Engineer: Which surface of the target does the binder cover?

Analyst: The target is a ricin B lectin domain-containing protein from Streptomycetaceae, and the binder, a nanobody, covers a patch made mostly of loops. All structures and binding effects here are computed and would need experiments to confirm them.

Engineer: Here is the target: MKTAMRLTGTALASLALLAGTAGTGQAAGDNMTIRNANSGRCLSVPAASTGFAYLNQFHCGIYVDQVWKRVYAGDSGGKAWYKIVNVNSGLCLSVDAASQDDWALITQYPCGAPLYPDQYWRFEDYDARTGGDHIRNRNSNKCLAIADGSTAEAASAIQYSCGSWNDHYWKAVPQ

And the starting nanobody, numbered sequentially along its chain: DVQLVESGGGLVQPGGSLRLSCAASESIFSGNSMAWYRQGPGEQRELVAVILTDGDTEYADSVKGRFTISRDNAKNMVYLLMSNLRPEDTAVYYCNRDRNGPWGQGTQVTVSS

Here is the predicted structure of the unmutated complex.
Amino acid sequence: MKTAMRLTGTALASLALLAGTAGTGQAAGDNMTIRNANSGRCLSVPAASTGFAYLNQFHCGIYVDQVWKRVYAGDSGGKAWYKIVNVNSGLCLSVDAASQDDWALITQYPCGAPLYPDQYWRFEDYDARTGGDHIRNRNSNKCLAIADGSTAEAASAIQYSCGSWNDHYWKAVPQ
Amino acid sequence: DVQLVESGGGLVQPGGSLRLSCAASESIFSGNSMAWYRQGPGEQRELVAVILTDGDTEYADSVKGRFTISRDNAKNMVYLLMSNLRPEDTAVYYCNRDRNGPWGQGTQVTVSS
């Protein structure tokens, strides 16, 4: 199976590129990590890739690939929906092949609009027990989750029919 | 069980109209968003229109205002009403719930004077 997550020394250096524009501290105010309520790990992009990549969970740290932002994408079905954009890559949280199946892998992919409803997400169904929300996909109506409910490093991010399992809940932690 | 059958294509003049139909198996259609794709000669398959389970729709900029996607959940049918057709709309049209397949045979639309 994939020994997926690679730590690259250049991933930490890539965060310095964000700081290269004087007075950009305002942009960091909207930035967040997305932390799994089951594992305490962060939604991550292996090797800090700036291209197409399958996503996983990884221990939270000062890693440029763990920083995301919500970008309002419009109303659909009477609700507001958001793109979740990786700050390092500029790519959008997506479902591989726009799949509507359980176990479909989560990716980062070039942001498309408006035709890519698998790139529209919303935080909802707050659960006081875990302190987290479901992150629901507009296309499939399913939830961001971790394969097998795993707490392991590099466990794959998937979509799955929304339930009350702890790995279906996520905390948006301001950065 | 037949997975996807597209129909309604043909030869049409510029400015003309066509209505495409897609009969989908229940396993593909039920509870899923559905979409039309098209593939021109030598081109990659591109997404044209999406209809979500609640009826909300999205369109490629190139067809917005000219094409209308709809669905009939009782019959497991998806439709594409194409109006004001242009030569660049010439393609094989496919329906599906995602990009992986299976794919039907498609239906050819040819817009030529």

Each trial is compared with the parent, the best design so far. Is predicted binding tighter or looser after G31D+L52P+D56S?

Analyst: Much looser. In the parent, G31 in CDR1 grazes target Q100. In CDR2, L52 rests against target P117 and R138, while D56 forms a salt bridge with R138 and hydrogen bonds to S76 and the G77 backbone. The variant has no reliable pose. Serine gives up the charge and proline may distort the loop, but their effects cannot be separated.

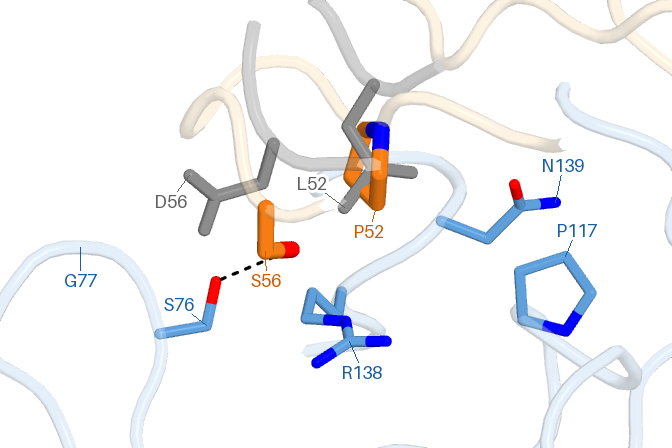
D56S and L52P near target S76, G77, P117 and R138, with old side chains gray, new ones orange and target residues blue. Here and below, any dashes link polar atoms that lie close in one sampled model; the description keeps to bonds found in a majority of the models.

Engineer: Where does D98N stand relative to the parent in predicted binding?

Analyst: About level. D98 in CDR3 lies near target D101, a like charge. Asparagine removes that pairing and only brushes target A97 and A98, so the repulsion seems to cost little. The parent stays.

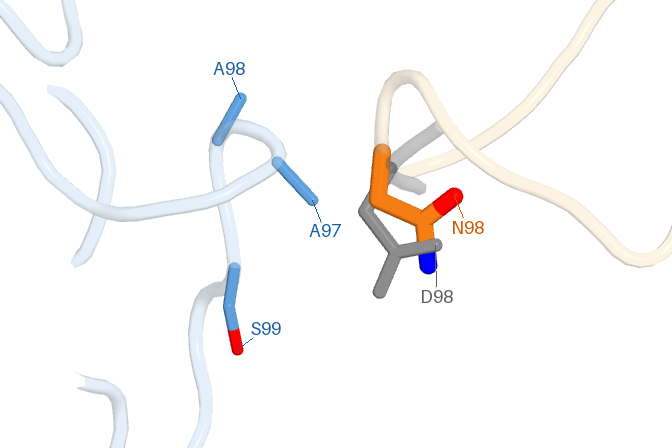
D98N beside target A97, A98 and S99.

Engineer: Does S33V+Y59T+R97S raise, lower or preserve predicted binding?

Analyst: It lowers it sharply, leaving no dependable pose. S33 in CDR1 hydrogen bonds to target Q100 and N139. R97 in CDR3 makes a backbone hydrogen bond to Q100 and a salt bridge with target D101, while Y59 in CDR2 hardly reaches target L115. Losing the serine hydroxyl and the arginine charge could both hurt, though neither is tested alone.

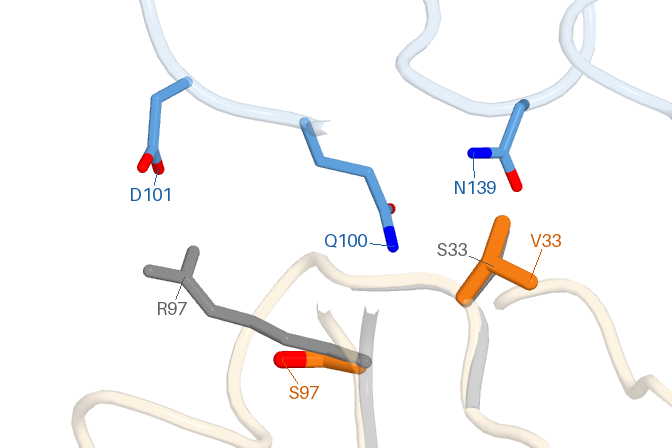
S33V and R97S, laid onto the parent's pose, near target Q100, D101 and N139.

Engineer: Is E58M expected to be tolerated without loss of affinity?

Analyst: Yes, and predicted affinity even improves. E58 in CDR2 lies against target P114 and L115, which offer its charge no partner. Methionine contacts target P117 and Y120 instead, although binder L52 loses touch with P117. A nonpolar side chain probably suits these ring surfaces better. This becomes the parent.

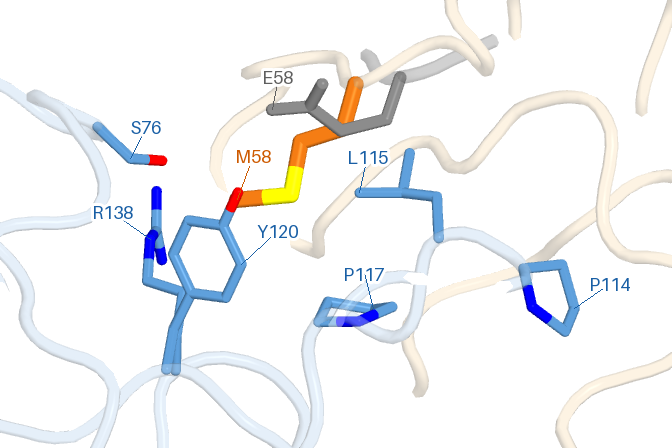
E58M among target P114, L115, P117 and Y120.

Engineer: Will D54Q+M58Y+R97N let the binder engage the target more strongly?

Analyst: No, far less strongly in the prediction, with no convincing pose. Neutral amides replace both D54 in CDR2, which pairs with target R138, and R97, which pairs with target D101. Those lost salt bridges could explain the result, so it says little about tyrosine at 58.

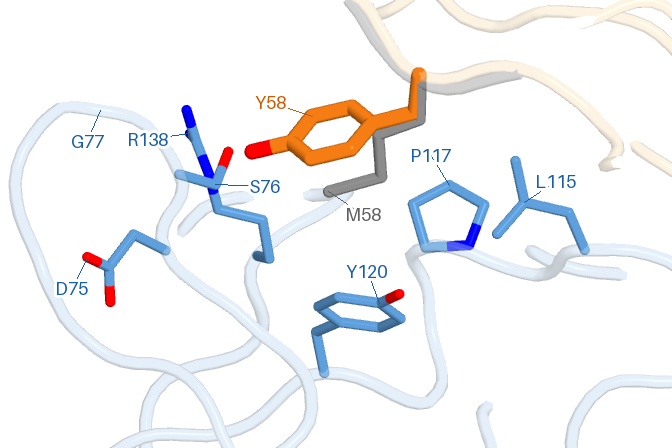
M58Y, laid onto the parent's pose, near target L115, P117 and Y120.

Engineer: Tighter or looser after D54Y alone?

Analyst: Much looser, by the prediction. D54's salt bridge to target R138 is no longer possible, and no trustworthy pose emerges. This one mutation is enough, suggesting that the position needs its negative charge, cannot fit a bulky ring, or both.

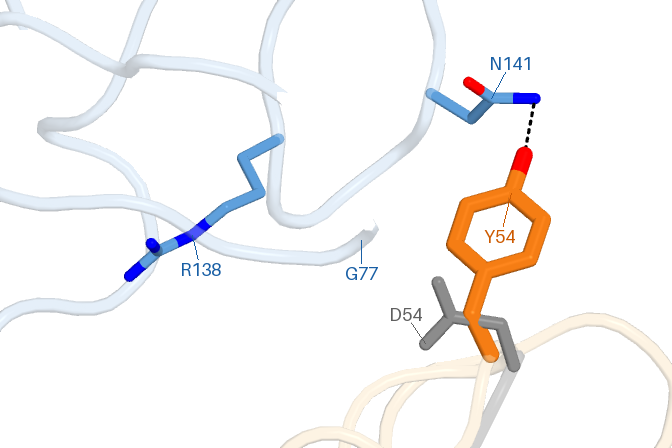
D54Y near target G77, R138 and N141.

Engineer: Where does D54V+D56T+Y59L stand against the parent?

Analyst: Far behind in predicted binding, with its placement uncertain. Both aspartates that pair with target R138 are gone, and threonine may not reproduce D56's hydrogen bonds to target S76 and G77. Since Y59 only skims target L115, the acids are the likelier cause.

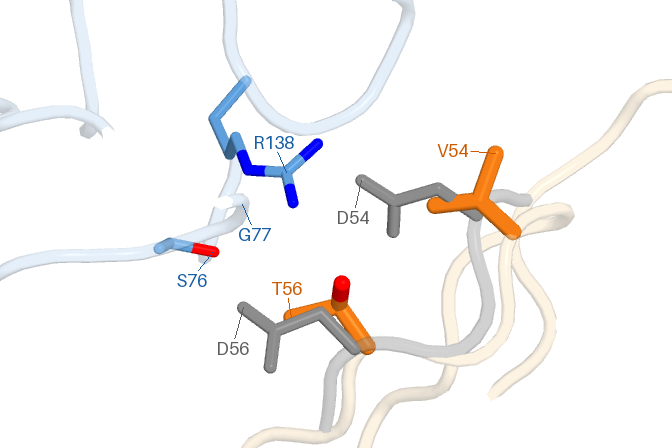
D56T and D54V, laid onto the parent's pose, near target S76, G77 and R138.

Engineer: Does N32Q raise, lower or preserve binding?

Analyst: It preserves predicted binding. Either amide at this CDR1 position leans on target Q100. Elsewhere, binder L52 regains target P117 while binder S33 loses a hydrogen bond to target N139. The extra length brings no clear benefit, so N32 stays.

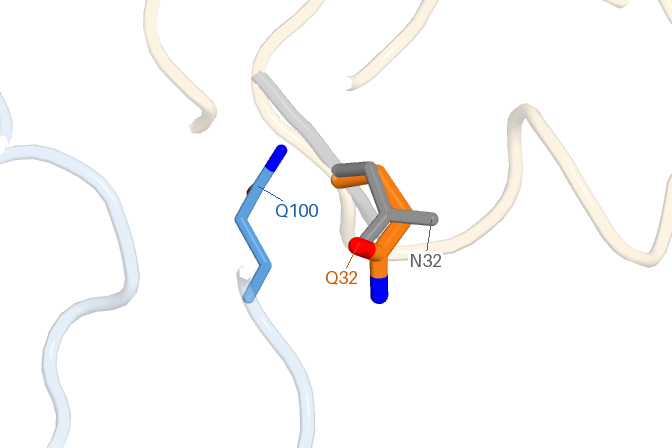
N32Q beside target Q100.

Engineer: Is M58F tolerated without loss of affinity?

Analyst: Yes, and computed affinity rises. Phenylalanine keeps methionine's contacts with target P117 and Y120 and adds L115, while binder L52 touches P117 again. A broad, rigid ring plausibly covers this hydrophobic patch more fully than a flexible chain. F58 is carried forward.

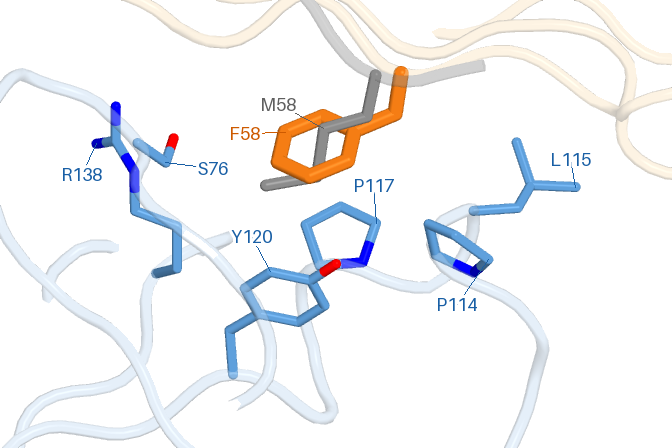
M58F among target L115, P117 and Y120.

Engineer: Will D98V let the binder engage more strongly?

Analyst: No, far less strongly in the model. Valine removes the like charge near target D101 and contacts target A98, but the interface rearranges. Binder R99 picks up target Y109, Y116 and the V95 backbone, while binder N32 loses its contact with Q100 and S33 loses hydrogen bonds to Q100 and N139. Since asparagine is tolerated, I suspect valine's branched, nonpolar shape rather than the missing charge.

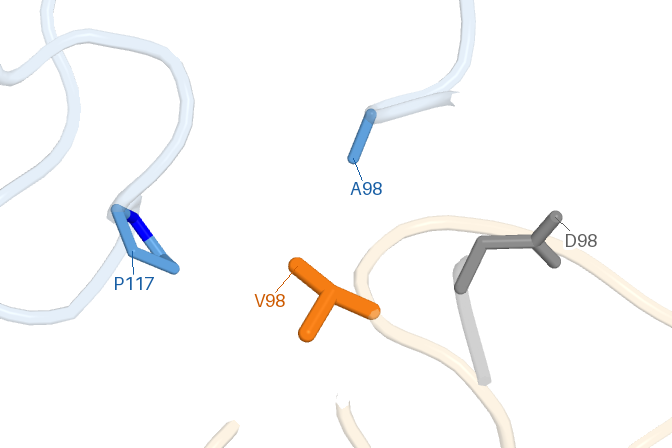
D98V near target A98 and P117, with the old binder laid onto the new pose.

Engineer: Tighter or looser after S33N?

Analyst: Neither, really, as predicted. Asparagine keeps serine's hydrogen bonds to target Q100 and N139 and also presses against Q100. Meanwhile, binder N32 loses Q100 and L52 loses P117. Either small polar residue seems to serve, and the parent keeps S33.

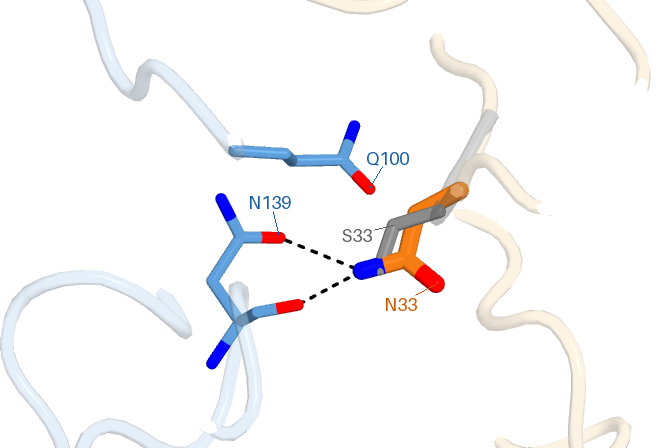
S33N beside target Q100 and N139.

Engineer: How does L52F+D54T+D56N compare with the parent?

Analyst: It is predicted to fall far behind, without a credible pose. L52, D54 and D56 all contact target R138 in the parent. The variant neutralizes both acids and puts a larger ring beside them, so lost attraction, crowding or both may be responsible.

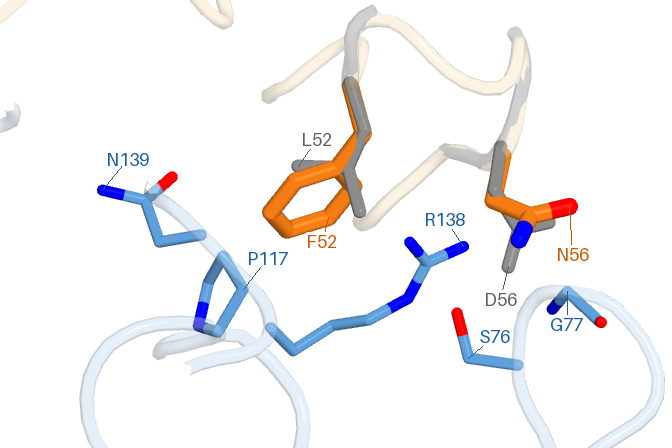
L52F and D56N, laid onto the parent's pose, near target S76, G77, P117 and R138.

Engineer: Does D56E raise, lower or preserve binding?

Analyst: It lowers predicted binding. Glutamate still touches target S76, but loses the hydrogen bonds to S76 and G77 and the salt bridge with R138. The charge is unchanged, so the extra methylene probably carries the carboxylate out of position.

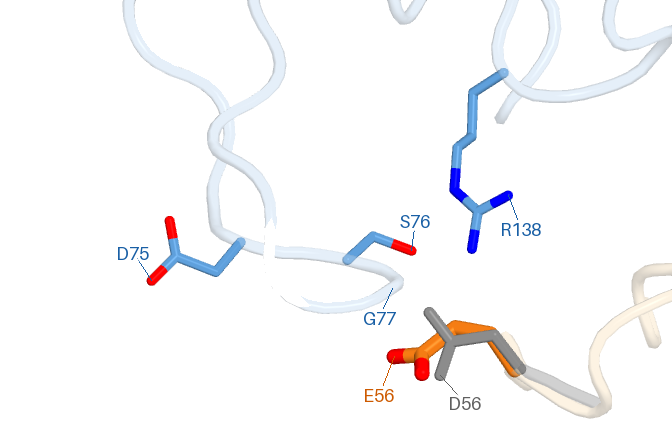
D56E near target S76, G77 and R138.

Engineer: Is L52I+F58T+N100K tolerated without loss of affinity?

Analyst: No, much of the predicted affinity is lost, and the pose is unresolved. Threonine is probably too small to cover target L115, P117 and Y120 as F58 does. Isoleucine also reshapes the side chain facing target P117 and R138, and lysine adds charge in CDR3 where N100 just grazes target A97. No single mutation can be blamed.

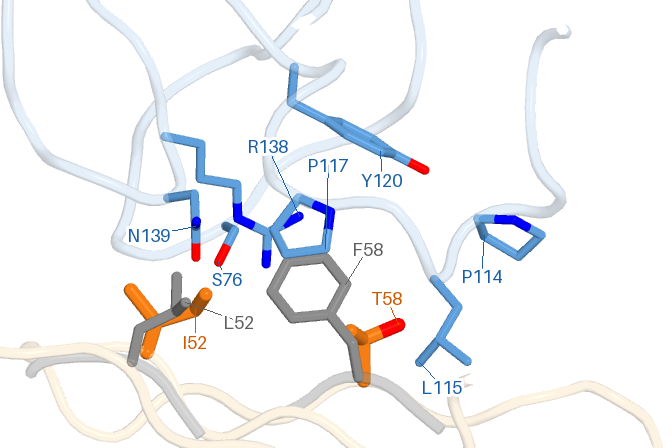
F58T and L52I near target L115, P117, Y120 and R138.

Engineer: Will L52R let the binder engage more strongly?

Analyst: No, it is predicted to bind far less strongly, with no settled pose. Leucine offers a nonpolar surface to target P117 and R138. Arginine would bring a longer, positive side chain next to R138, likely repelling it and disturbing its pairing with binder D54 and D56.

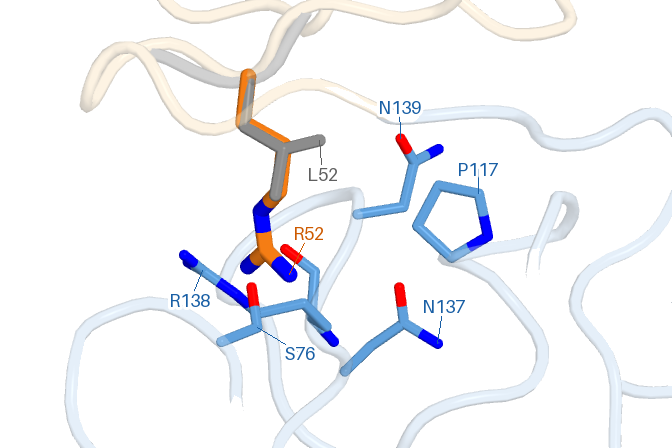
L52R, laid onto the parent's pose, near target P117, R138 and N139.

Engineer: Tighter or looser after T53S+R99W+G101S?

Analyst: Tighter, the prediction says, and all three are carried forward. W99 in CDR3 keeps R99's contact with target A97 and their backbone-to-backbone hydrogen bond, and binder N100 now settles against A97 too. Position 53 in CDR2 and position 101 in CDR3 make no steady target contact before or after. The loop may sit better, but these small differences do not identify which mutation helps.

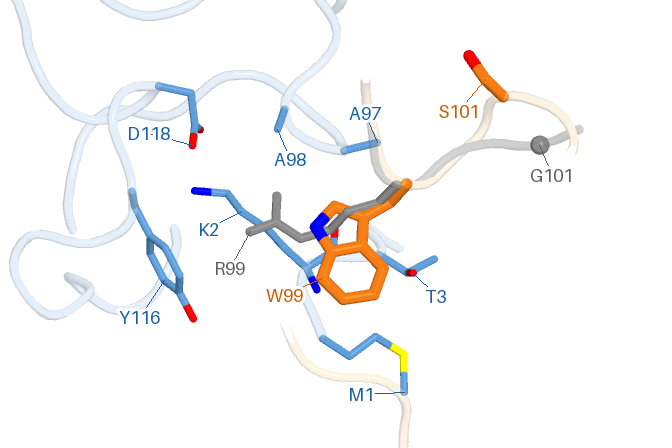
R99W and G101S near target A97, A98 and Y116.

Engineer: Which design comes out best overall?

Analyst: That one, which differs from the start by T53S+E58F+R99W+G101S. Its predicted binding is far better than the starting design's, and confidence in the modelled interface is moderate. Its sequence is: DVQLVESGGGLVQPGGSLRLSCAASESIFSGNSMAWYRQGPGEQRELVAVILSDGDTFYADSVKGRFTISRDNAKNMVYLLMSNLRPEDTAVYYCNRDWNSPWGQGTQVTVSS

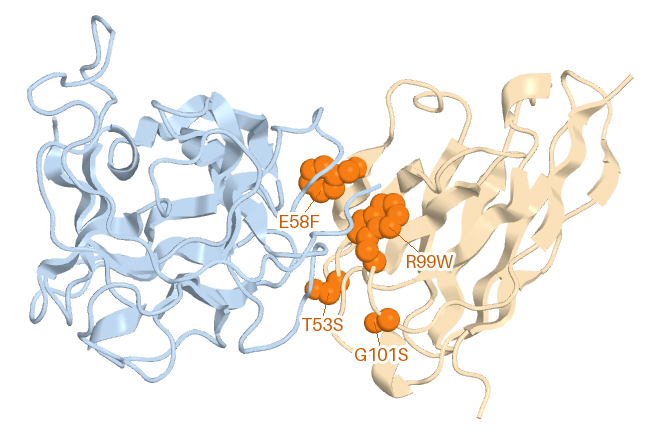
The final complex, with the target pale blue, the binder pale orange and side chains that differ from the start as orange spheres.

Engineer: So what does this target want from a binder?

Analyst: The predictions favor aspartates at binder 54 and 56 to pair with target R138, with 56 also bonding to S76 and G77, and leucine at 52 alongside. At 58 they favor a large hydrophobic side chain, phenylalanine over methionine over glutamate, to cover target L115, P117 and Y120. Framework L47 and CDR2 V50 extend that nonpolar contact.

Around target Q100 and N139, they favor serine or asparagine at binder 33 and an amide at 32. R97 supplies the salt bridge to target D101, although it is never changed alone. Binder 99 and 100 lie against target A97, with tryptophan at 99 supported only alongside S53 and S101.

The predictions argue against arginine at 52, tyrosine at 54, a longer acid at 56 and valine at 98, where aspartate or asparagine will do. Every variant that removes an acid facing R138 is predicted to bind far worse.